# Minibinder variants against a Streptosporangiaceae anti-sigma factor antagonist

The target was an anti-sigma factor antagonist from Streptosporangiaceae, possibly one domain of the full protein.

Target sequence: METFRMAAQHSDGSVLVTITGELDIATRPELCDYVDRLLRPRPGTLVLDLSEVTFMDACGLGALIILRRHATERGTRLAICGASSAVSSVISMTGLTPFFPVSPEAAAPFDGPQRRPPPEHVSTGTGGSGLYLIVGGNRFNL

Starting minibinder, 80 residues: MTEKEILNELQEALRRLLKRVEAAKAKAKTMAEKKAAGQKLLDAWFARYEKRLNGLSPELRELFKLNARLMVQLAVLRPN

Predicted starting complex, target first:
Amino acid sequence: METFRMAAQHSDGSVLVTITGELDIATRPELCDYVDRLLRPRPGTLVLDLSEVTFMDACGLGALIILRRHATERGTRLAICGASSAVSSVISMTGLTPFFPVSPEAAAPFDGPQRRPPPEHVSTGTGGSGLYLIVGGNRFNL
Amino acid sequence: MTEKEILNELQEALRRLLKRVEAAKAKAKTMAEKKAAGQKLLDAWFARYEKRLNGLSPELRELFKLNARLMVQLAVLRPN
């Protein structure tokens, strides 16, 4: 089983979160909890690096939508500096590309070998959200 | 034994299902045939994993089932 890992790096009022492994219904609670803690100090920008995400499902996309909303509520700009084909496939097939544009330049403040080792998995349970998707004419609440 | 362990097992099984949907698509000629193949595989999968799904809380079980339906629909619609 591929290990789900998250790491954070701080620079110039920005936070870079690097995510490795599966972004899905099983890992969504840990991701949302981790990022929400990083949002509490209200950084200027939250940058997500999703280039090492090996699988994403609809609940993983739901997590991204929730995190975008949470960042907006805190006045934090959300940016994505990289996305794997697994991530971009789900985003593009659902028509959400305009809401999650990839901007490699967002990673510029973090250039260098200073990334910390990924932290251990943290298992938490969280409920669903009020978000929804429309696929093939069907509405699905997330 | 834990809800997280059950969910991880179900997610692994879902990834295998999605590979089977892709394989079945390669044999189908029309979108209607692709949708039928995906639905048939999904129905059989739900039946096969019913006991595992019942190990989740009702809310998480329904969320997983919705997730599985959406992912099969996306797999069916995706060009090869």

The target site combined acidic loop residues (E22, D24, D57) with hydrophobic surface from loops (I25, F55), helices (A58, C59, M93) and strands (V135, F140). The binder faced it with helices 1 and 3. All structures and binding effects here were computed rather than measured. Below, target residues are labelled as such, and all others belong to the binder.

1. Q11→H/M71→I/L74→F sharply lowered predicted affinity relative to the start. Q11 had hydrogen-bonded to target D24 and D57, M71 had rested on target D57 and A58, and L74 on target T94 and V135. No reliable pose emerged. A rigid imidazole may not reproduce glutamine's hydrogen bonds, but the three effects could not be separated.

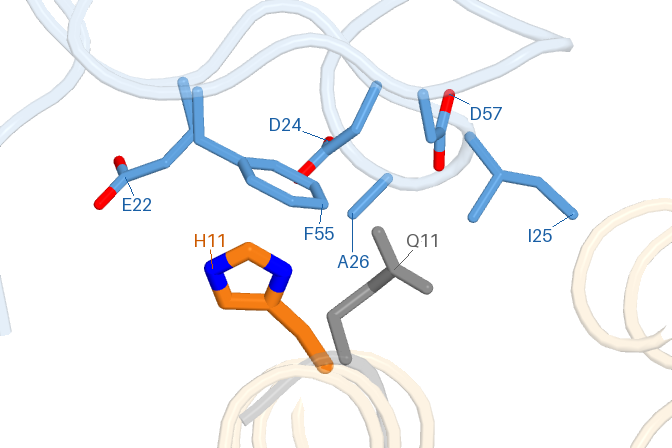
Q11→H laid onto the earlier pose near target D24 and D57, with the old side chain gray, the new one orange and target residues blue. Dashes in these pictures mark polar contacts in a single prediction; a bond that most other predictions lack is treated as absent in the text.

2. N67→K/M71→F/L77→R left the modelled hold much looser than that of the running best, still the start. N67, on helix 3, had hydrogen-bonded to target D57 and the backbone of target A58 and C59, whereas L77 only grazed the surface. The variant could not be placed confidently. Lysine probably could not mimic that short amide, and a ring at 71 may have crowded the same patch.

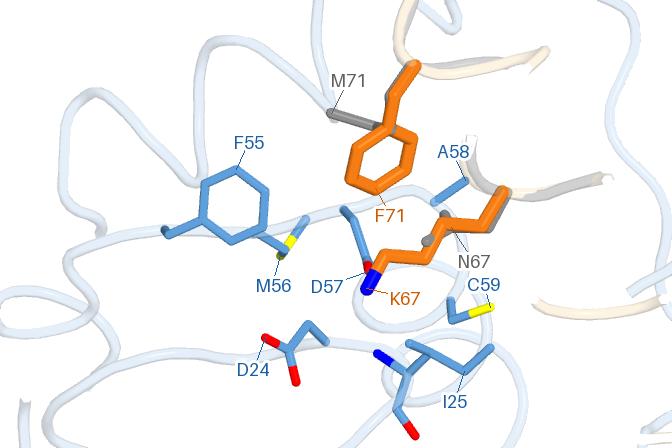
N67→K/M71→F laid onto the earlier pose beside target D57, A58 and C59.

3. According to the prediction, L7→A/L60→V/N67→E/L70→A made the binder far worse at holding the target. L7 and L60 had covered target I25, and L70 had spanned target A58, V135 and F140. Shrinking all three probably sacrificed burial, while glutamate would bring a negative charge toward target D57. There was no dependable pose to confirm either idea.

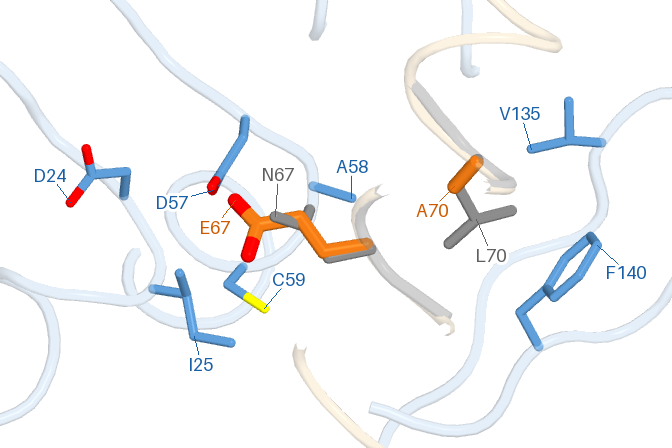
N67→E/L70→A overlaid on the earlier pose with target D57, V135 and F140.

4. Computed affinity decreased following Q11→N/L66→Q, with the running best as reference. Asparagine keeps the amide but is one methylene shorter, perhaps too short to bridge target D24 and D57 from helix 1. Glutamine at 66 put a polar group where leucine had touched target F140. The new contacts were uncertain.

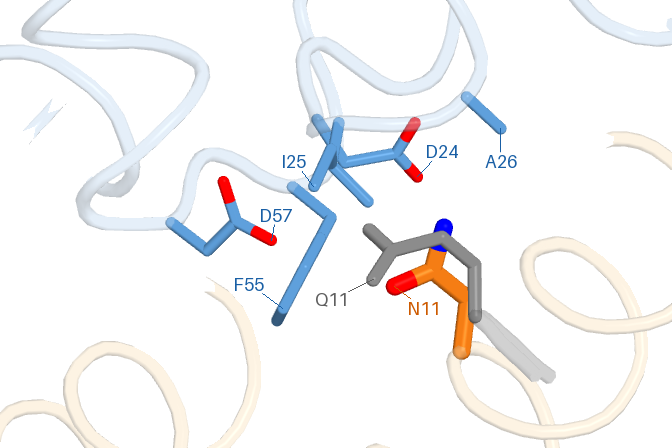
Q11→N near target D24, I25 and D57.

5. Q11→R/L63→A/L66→A/L70→F lowered predicted affinity. Besides exchanging the Q11 amide, this design altered three helix 3 leucines, and it gave no trustworthy pose. L63 had lain against target I25 and C59, which alanine would struggle to reach, so that truncation was a plausible contributor.

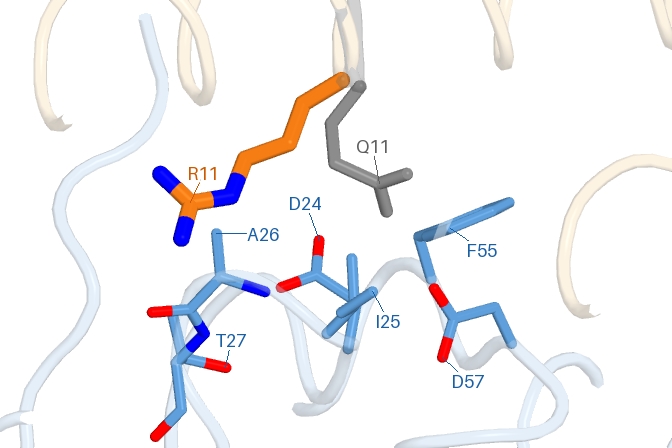
Q11→R laid onto the earlier pose near target D24, F55 and D57.

6. L66→F/N67→K/L70→M/R78→Y left the predicted grip far looser than the running best's. L66 and L70 had both met target F140, and their replacements stayed hydrophobic, while R78 had been peripheral. With no clear pose, suspicion fell on the lysine shared with design 2, which removed the amide bonded to the target backbone.

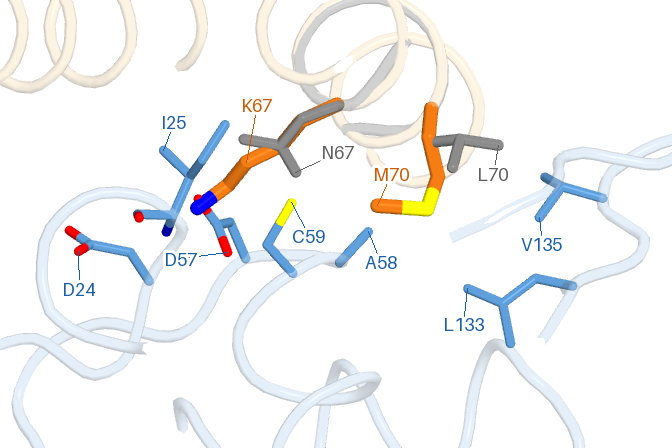
N67→K/L70→M overlaid on the earlier pose with target D57, A58 and V135.

7. In the model, N8→I/Q11→H/F64→W/N67→W made the binder much worse at holding the target. Both amides that had bonded to target D57 were gone, and placement became unreliable. Two indoles were probably too bulky where F64 had met target I25 and N67 had approached the backbone. N8 had only brushed target A26.

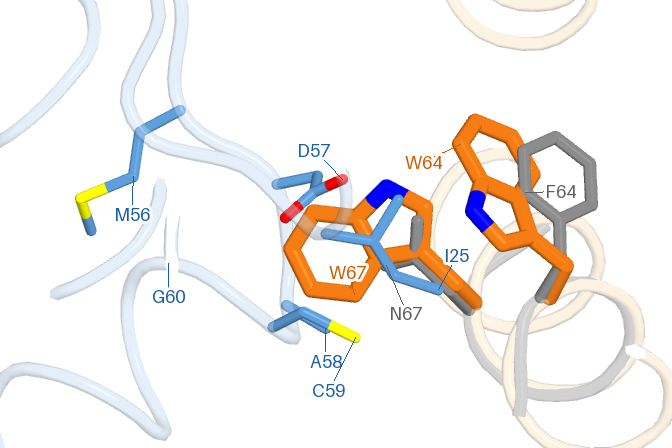
N67→W/F64→W laid onto the earlier pose near target I25, D57 and C59.

8. Predicted affinity fell steeply following R15→E/L66→P. R15 had formed a salt bridge with target D24 and leaned on target F55, so charge reversal would be expected to repel that acidic loop. Proline, lacking a backbone NH, may also have distorted helix 3. No convincing complex resulted, and the start remained the running best.

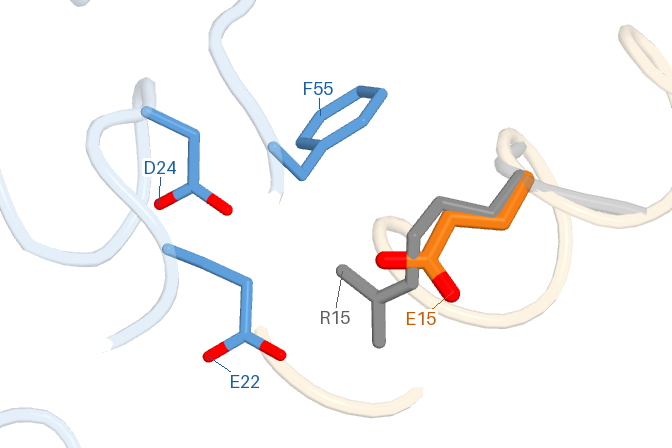
R15→E overlaid on the earlier pose with target E22, D24 and F55.

9. Q11→R/L66→A greatly raised predicted affinity, and this design became the running best. R11 traded glutamine's hydrogen bonds for a salt bridge with target D24 and packing against target E22 and F55. A66 still touched target F140, although E12 now sat near the like-charged target E22. A long cation suiting an acidic loop seemed the likeliest explanation, though neither replacement was tested alone. Design 5 had contained both, so its loss traced to adding L63→A/L70→F.

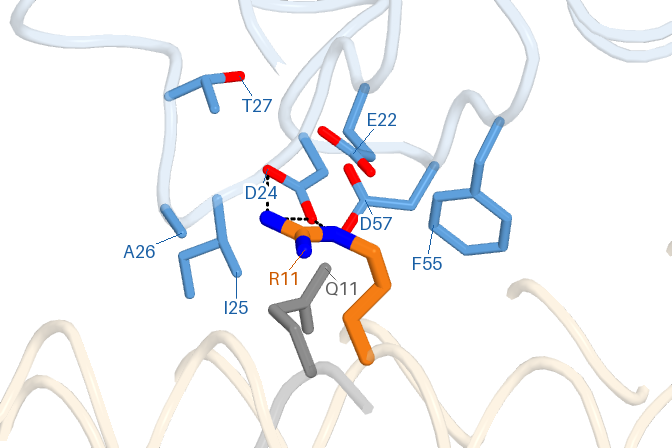
Q11→R among target E22, D24 and F55.

10. L63→D/M71→Y left the computed hold far looser than that of the new running best. Aspartate would put a charge on a short stalk beside target I25 and C59, where shedding water is costly. Tyrosine may have fitted poorly where flexible methionine had lain over target D57 and A58. The pose was too uncertain to tell which mattered.

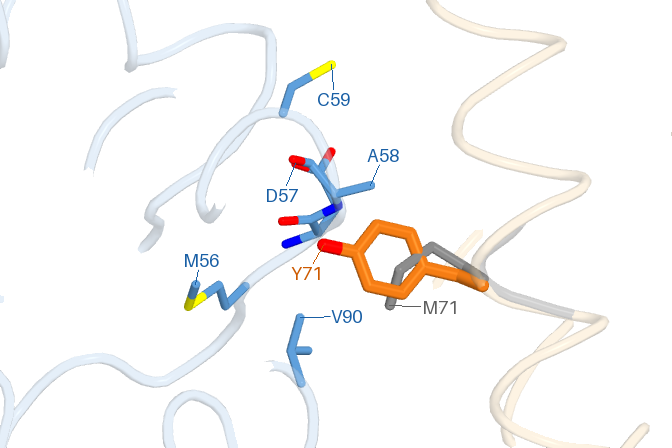
M71→Y laid onto the earlier pose near target D57, A58 and V90.

11. According to the prediction, N8→E/L63→E/L70→F/L74→I made the binder better at holding the target, and all four were carried forward. E63 kept the contacts with target I25 and C59 and added a salt bridge to target R28, perhaps because glutamate reaches farther than aspartate. F70 settled on target A58 and T94, giving up leucine's contacts with target V135 and F140. I74 retained only target M93, A66 left target F140, and E8 stayed marginal. No single replacement could be credited.

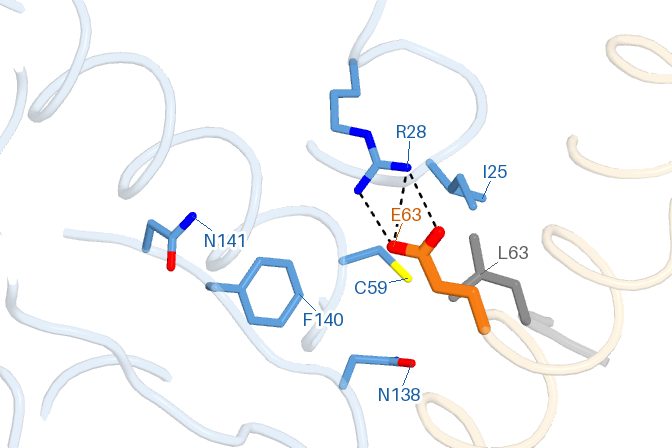
L63→E with target I25, R28 and C59.

12. Modelled affinity decreased following R15→K/E63→Q/N67→D, relative to design 11. K15 preserved arginine's contacts with target E22 and F55. Q63, however, lost target R28 and C59, and F64 slipped off target I25. D67 still bonded to the backbone of target A58, but exchanged a hydrogen bond with target D57 for a close, probably repulsive, pairing of carboxylates.

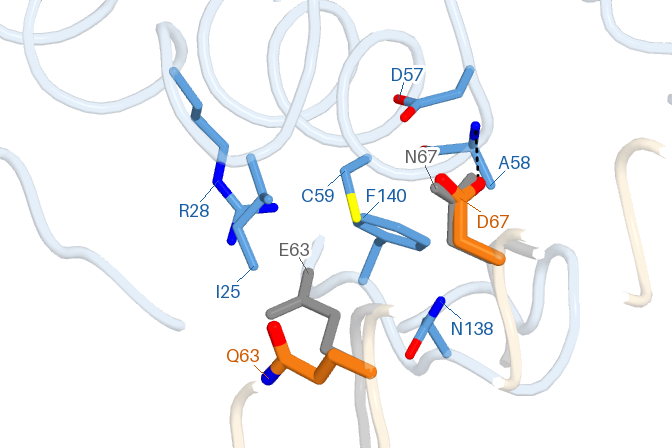
N67→D/E63→Q near target R28, D57 and C59.

13. K4→F/R11→Y/I74→D cut predicted affinity sharply. The salt bridges from K4 to target E30 and R11 to target D24 disappeared, and the binder docked differently. F4 met target I25 and C59, Y11 moved to the patch around target L61 and I65, and D74 left target M93 to pair with target R68. These contacts apparently did not compensate for the original arrangement.

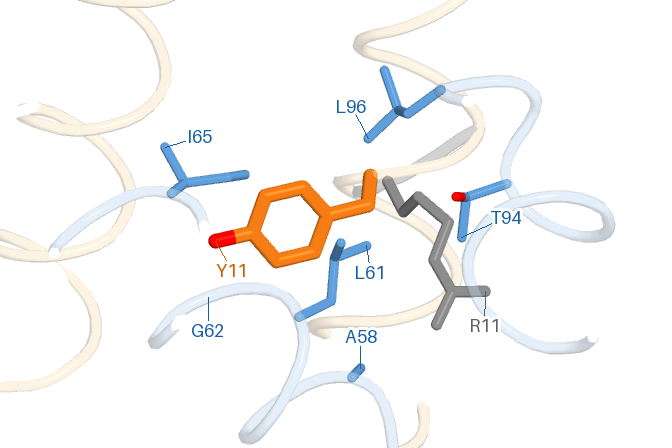
R11→Y near target L61, I65 and T94, with the old binder laid onto the new pose.

14. K4→R/R15→K/N67→D/M71→Q left the expected hold much looser than the running best's. The helix 1 replacements conserved charge, but aspartate again threatened to repel target D57, and glutamine made the neighbouring methionine contact polar. Two changes against one small patch may explain why this variant, unlike design 12, had no credible pose.

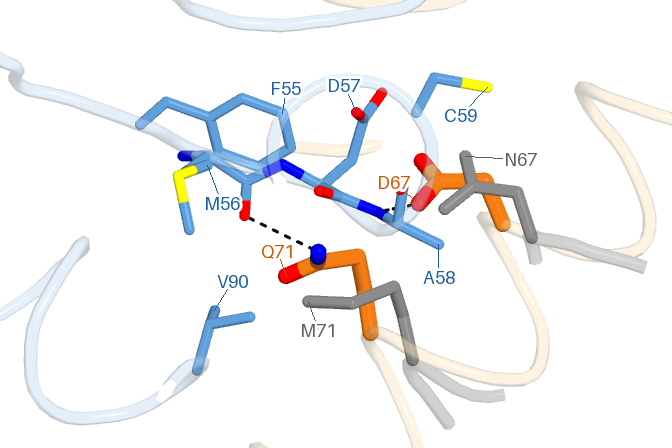
N67→D/M71→Q beside target D57, A58 and C59.

15. In the prediction, R11→S/R78→Y made the binder far worse at holding the target. Serine has neither the reach nor the charge to replace the salt bridge with target D24. R78, in the terminal loop, had hydrogen-bonded to target S89, so both ends of the interface may have suffered. The new contacts could not be assigned.

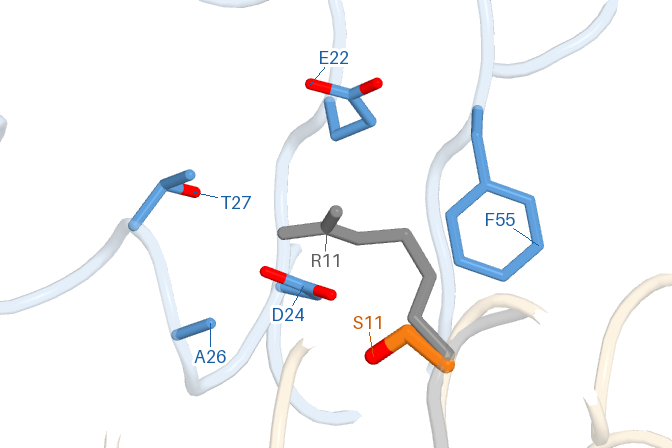
R11→S overlaid on the earlier pose with target E22, D24 and F55.

16. Computed affinity dropped far below the running best's following L14→E/L60→G/A66→K/R78→M. Glycine removed a side chain from target I25 and tends to destabilize helices, while methionine could not reproduce arginine's bond to target S89. E14 would lie near target D57, and K66 would add bulk by target G136. Without a firm pose, any of these could have contributed.

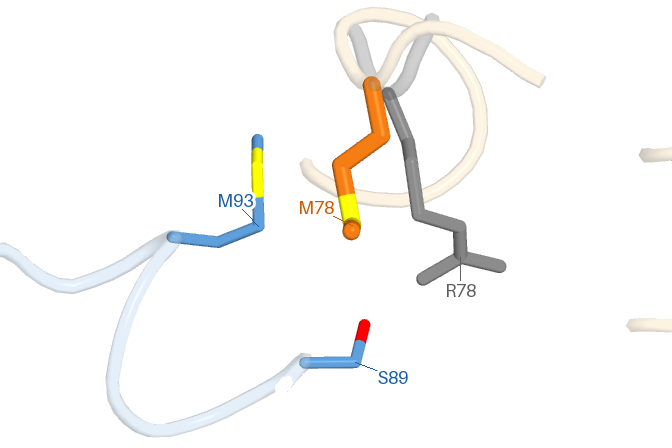
R78→M laid onto the earlier pose near target S89 and M93.

17. E63→I/M71→F lowered predicted affinity greatly. Isoleucine could not keep the salt bridge to target R28, and its β-branch suits helices less well than leucine's shape. As in designs 2 and 10, a ring at 71 accompanied an unresolved pose, suggesting little room over target D57 and A58, though that replacement was never isolated.

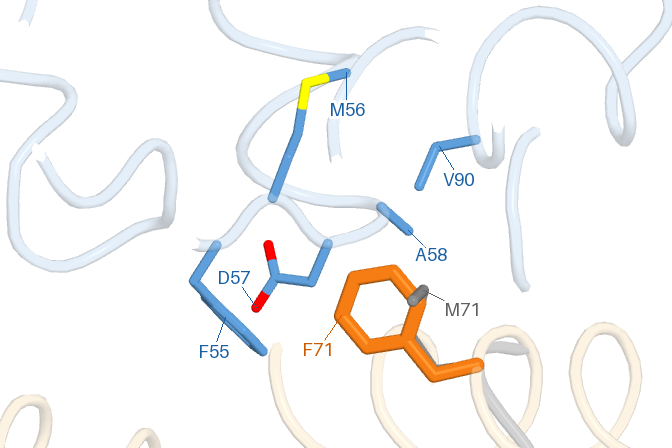
M71→F overlaid on the earlier pose with target D57, A58 and V90.

18. E8→N/K29→P/I74→V/L77→E left the modelled grip much looser than the running best's. V74 still touched target M93, E77 closed in on it, and N8 remained marginal. Helix 1 lost some contacts, including K4's with target E30, and gained others, so the contacts did not explain the size of the loss. A carboxylate against methionine, or loop strain from P29 away from the interface, were possibilities.

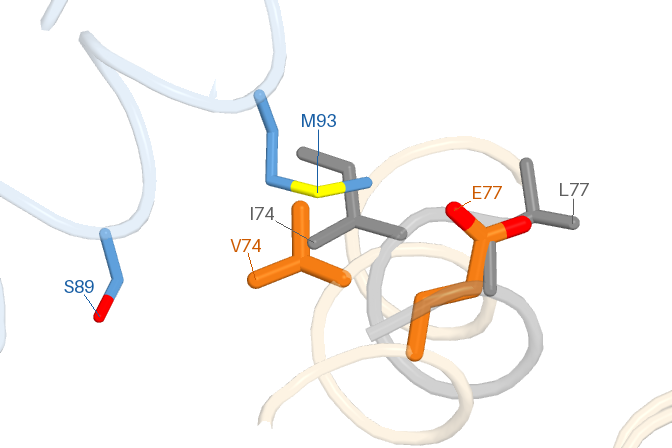
I74→V/L77→E near target S89 and M93.

19. According to the prediction, E8→N/E12→R/E63→L made the binder better at holding the target, and all three were kept. R12 made no persistent contact but removed a negative charge beside target E22. L63 gave up the bridge to target R28, retained target I25 and C59, and reached target F140. L18 gained target F55 and F70 gained target L133, while R11's packing shifted to target A26 and K4 lost its salt bridge. Reduced repulsion and fuller hydrophobic packing may have shared the gain.

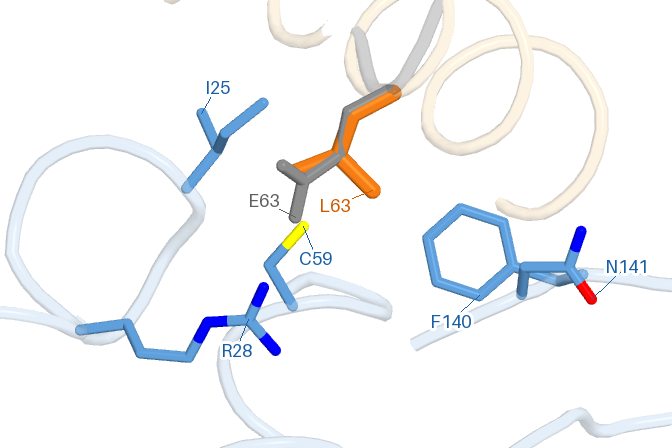
E63→L near target I25, R28 and F140, with the old binder laid onto the new pose.

Design 19 was the best overall, with a confidently modelled interface and predicted binding far better than the start's. Its net replacements were Q11→R/E12→R/L66→A/L70→F/L74→I.

Final sequence: MTEKEILNELRRALRRLLKRVEAAKAKAKTMAEKKAAGQKLLDAWFARYEKRLNGLSPELRELFKANARFMVQIAVLRPN

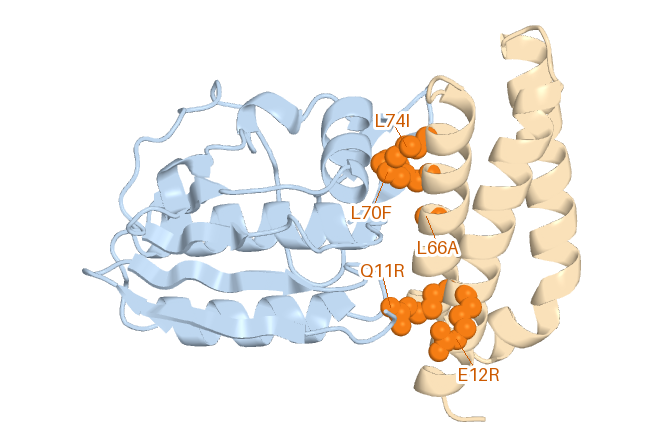
The final complex, target pale blue and binder pale orange, with side chains that differ from the start as orange spheres.

On helix 1, the predictions favored long, positive side chains facing target E22 and D24: arginines at 11 and 15, with no acid at 12. L7 and L18 flanked them with packing on target A26 and F55.

On helix 3, they favored a small neutral amide, N67, bonded to target D57 and the backbone of target A58, with flexible M71 alongside. Hydrophobic L60, L63 and F64 surrounded target I25, although glutamate also served at 63 by reaching target R28. F70 covered target L133, V135 and F140, alanine sufficed at 66, and I74 met target M93. Q73 and the loop residue R78 added hydrogen bonds to target N138 and S89, respectively.

The predictions disfavored designs that replaced N67 or M71, put short or aromatic residues at 11, brought acids toward the acidic loops, trimmed the cover over target I25, or introduced proline. Because replacements always came in groups, these preferences were inferred from recurring patterns rather than isolated effects.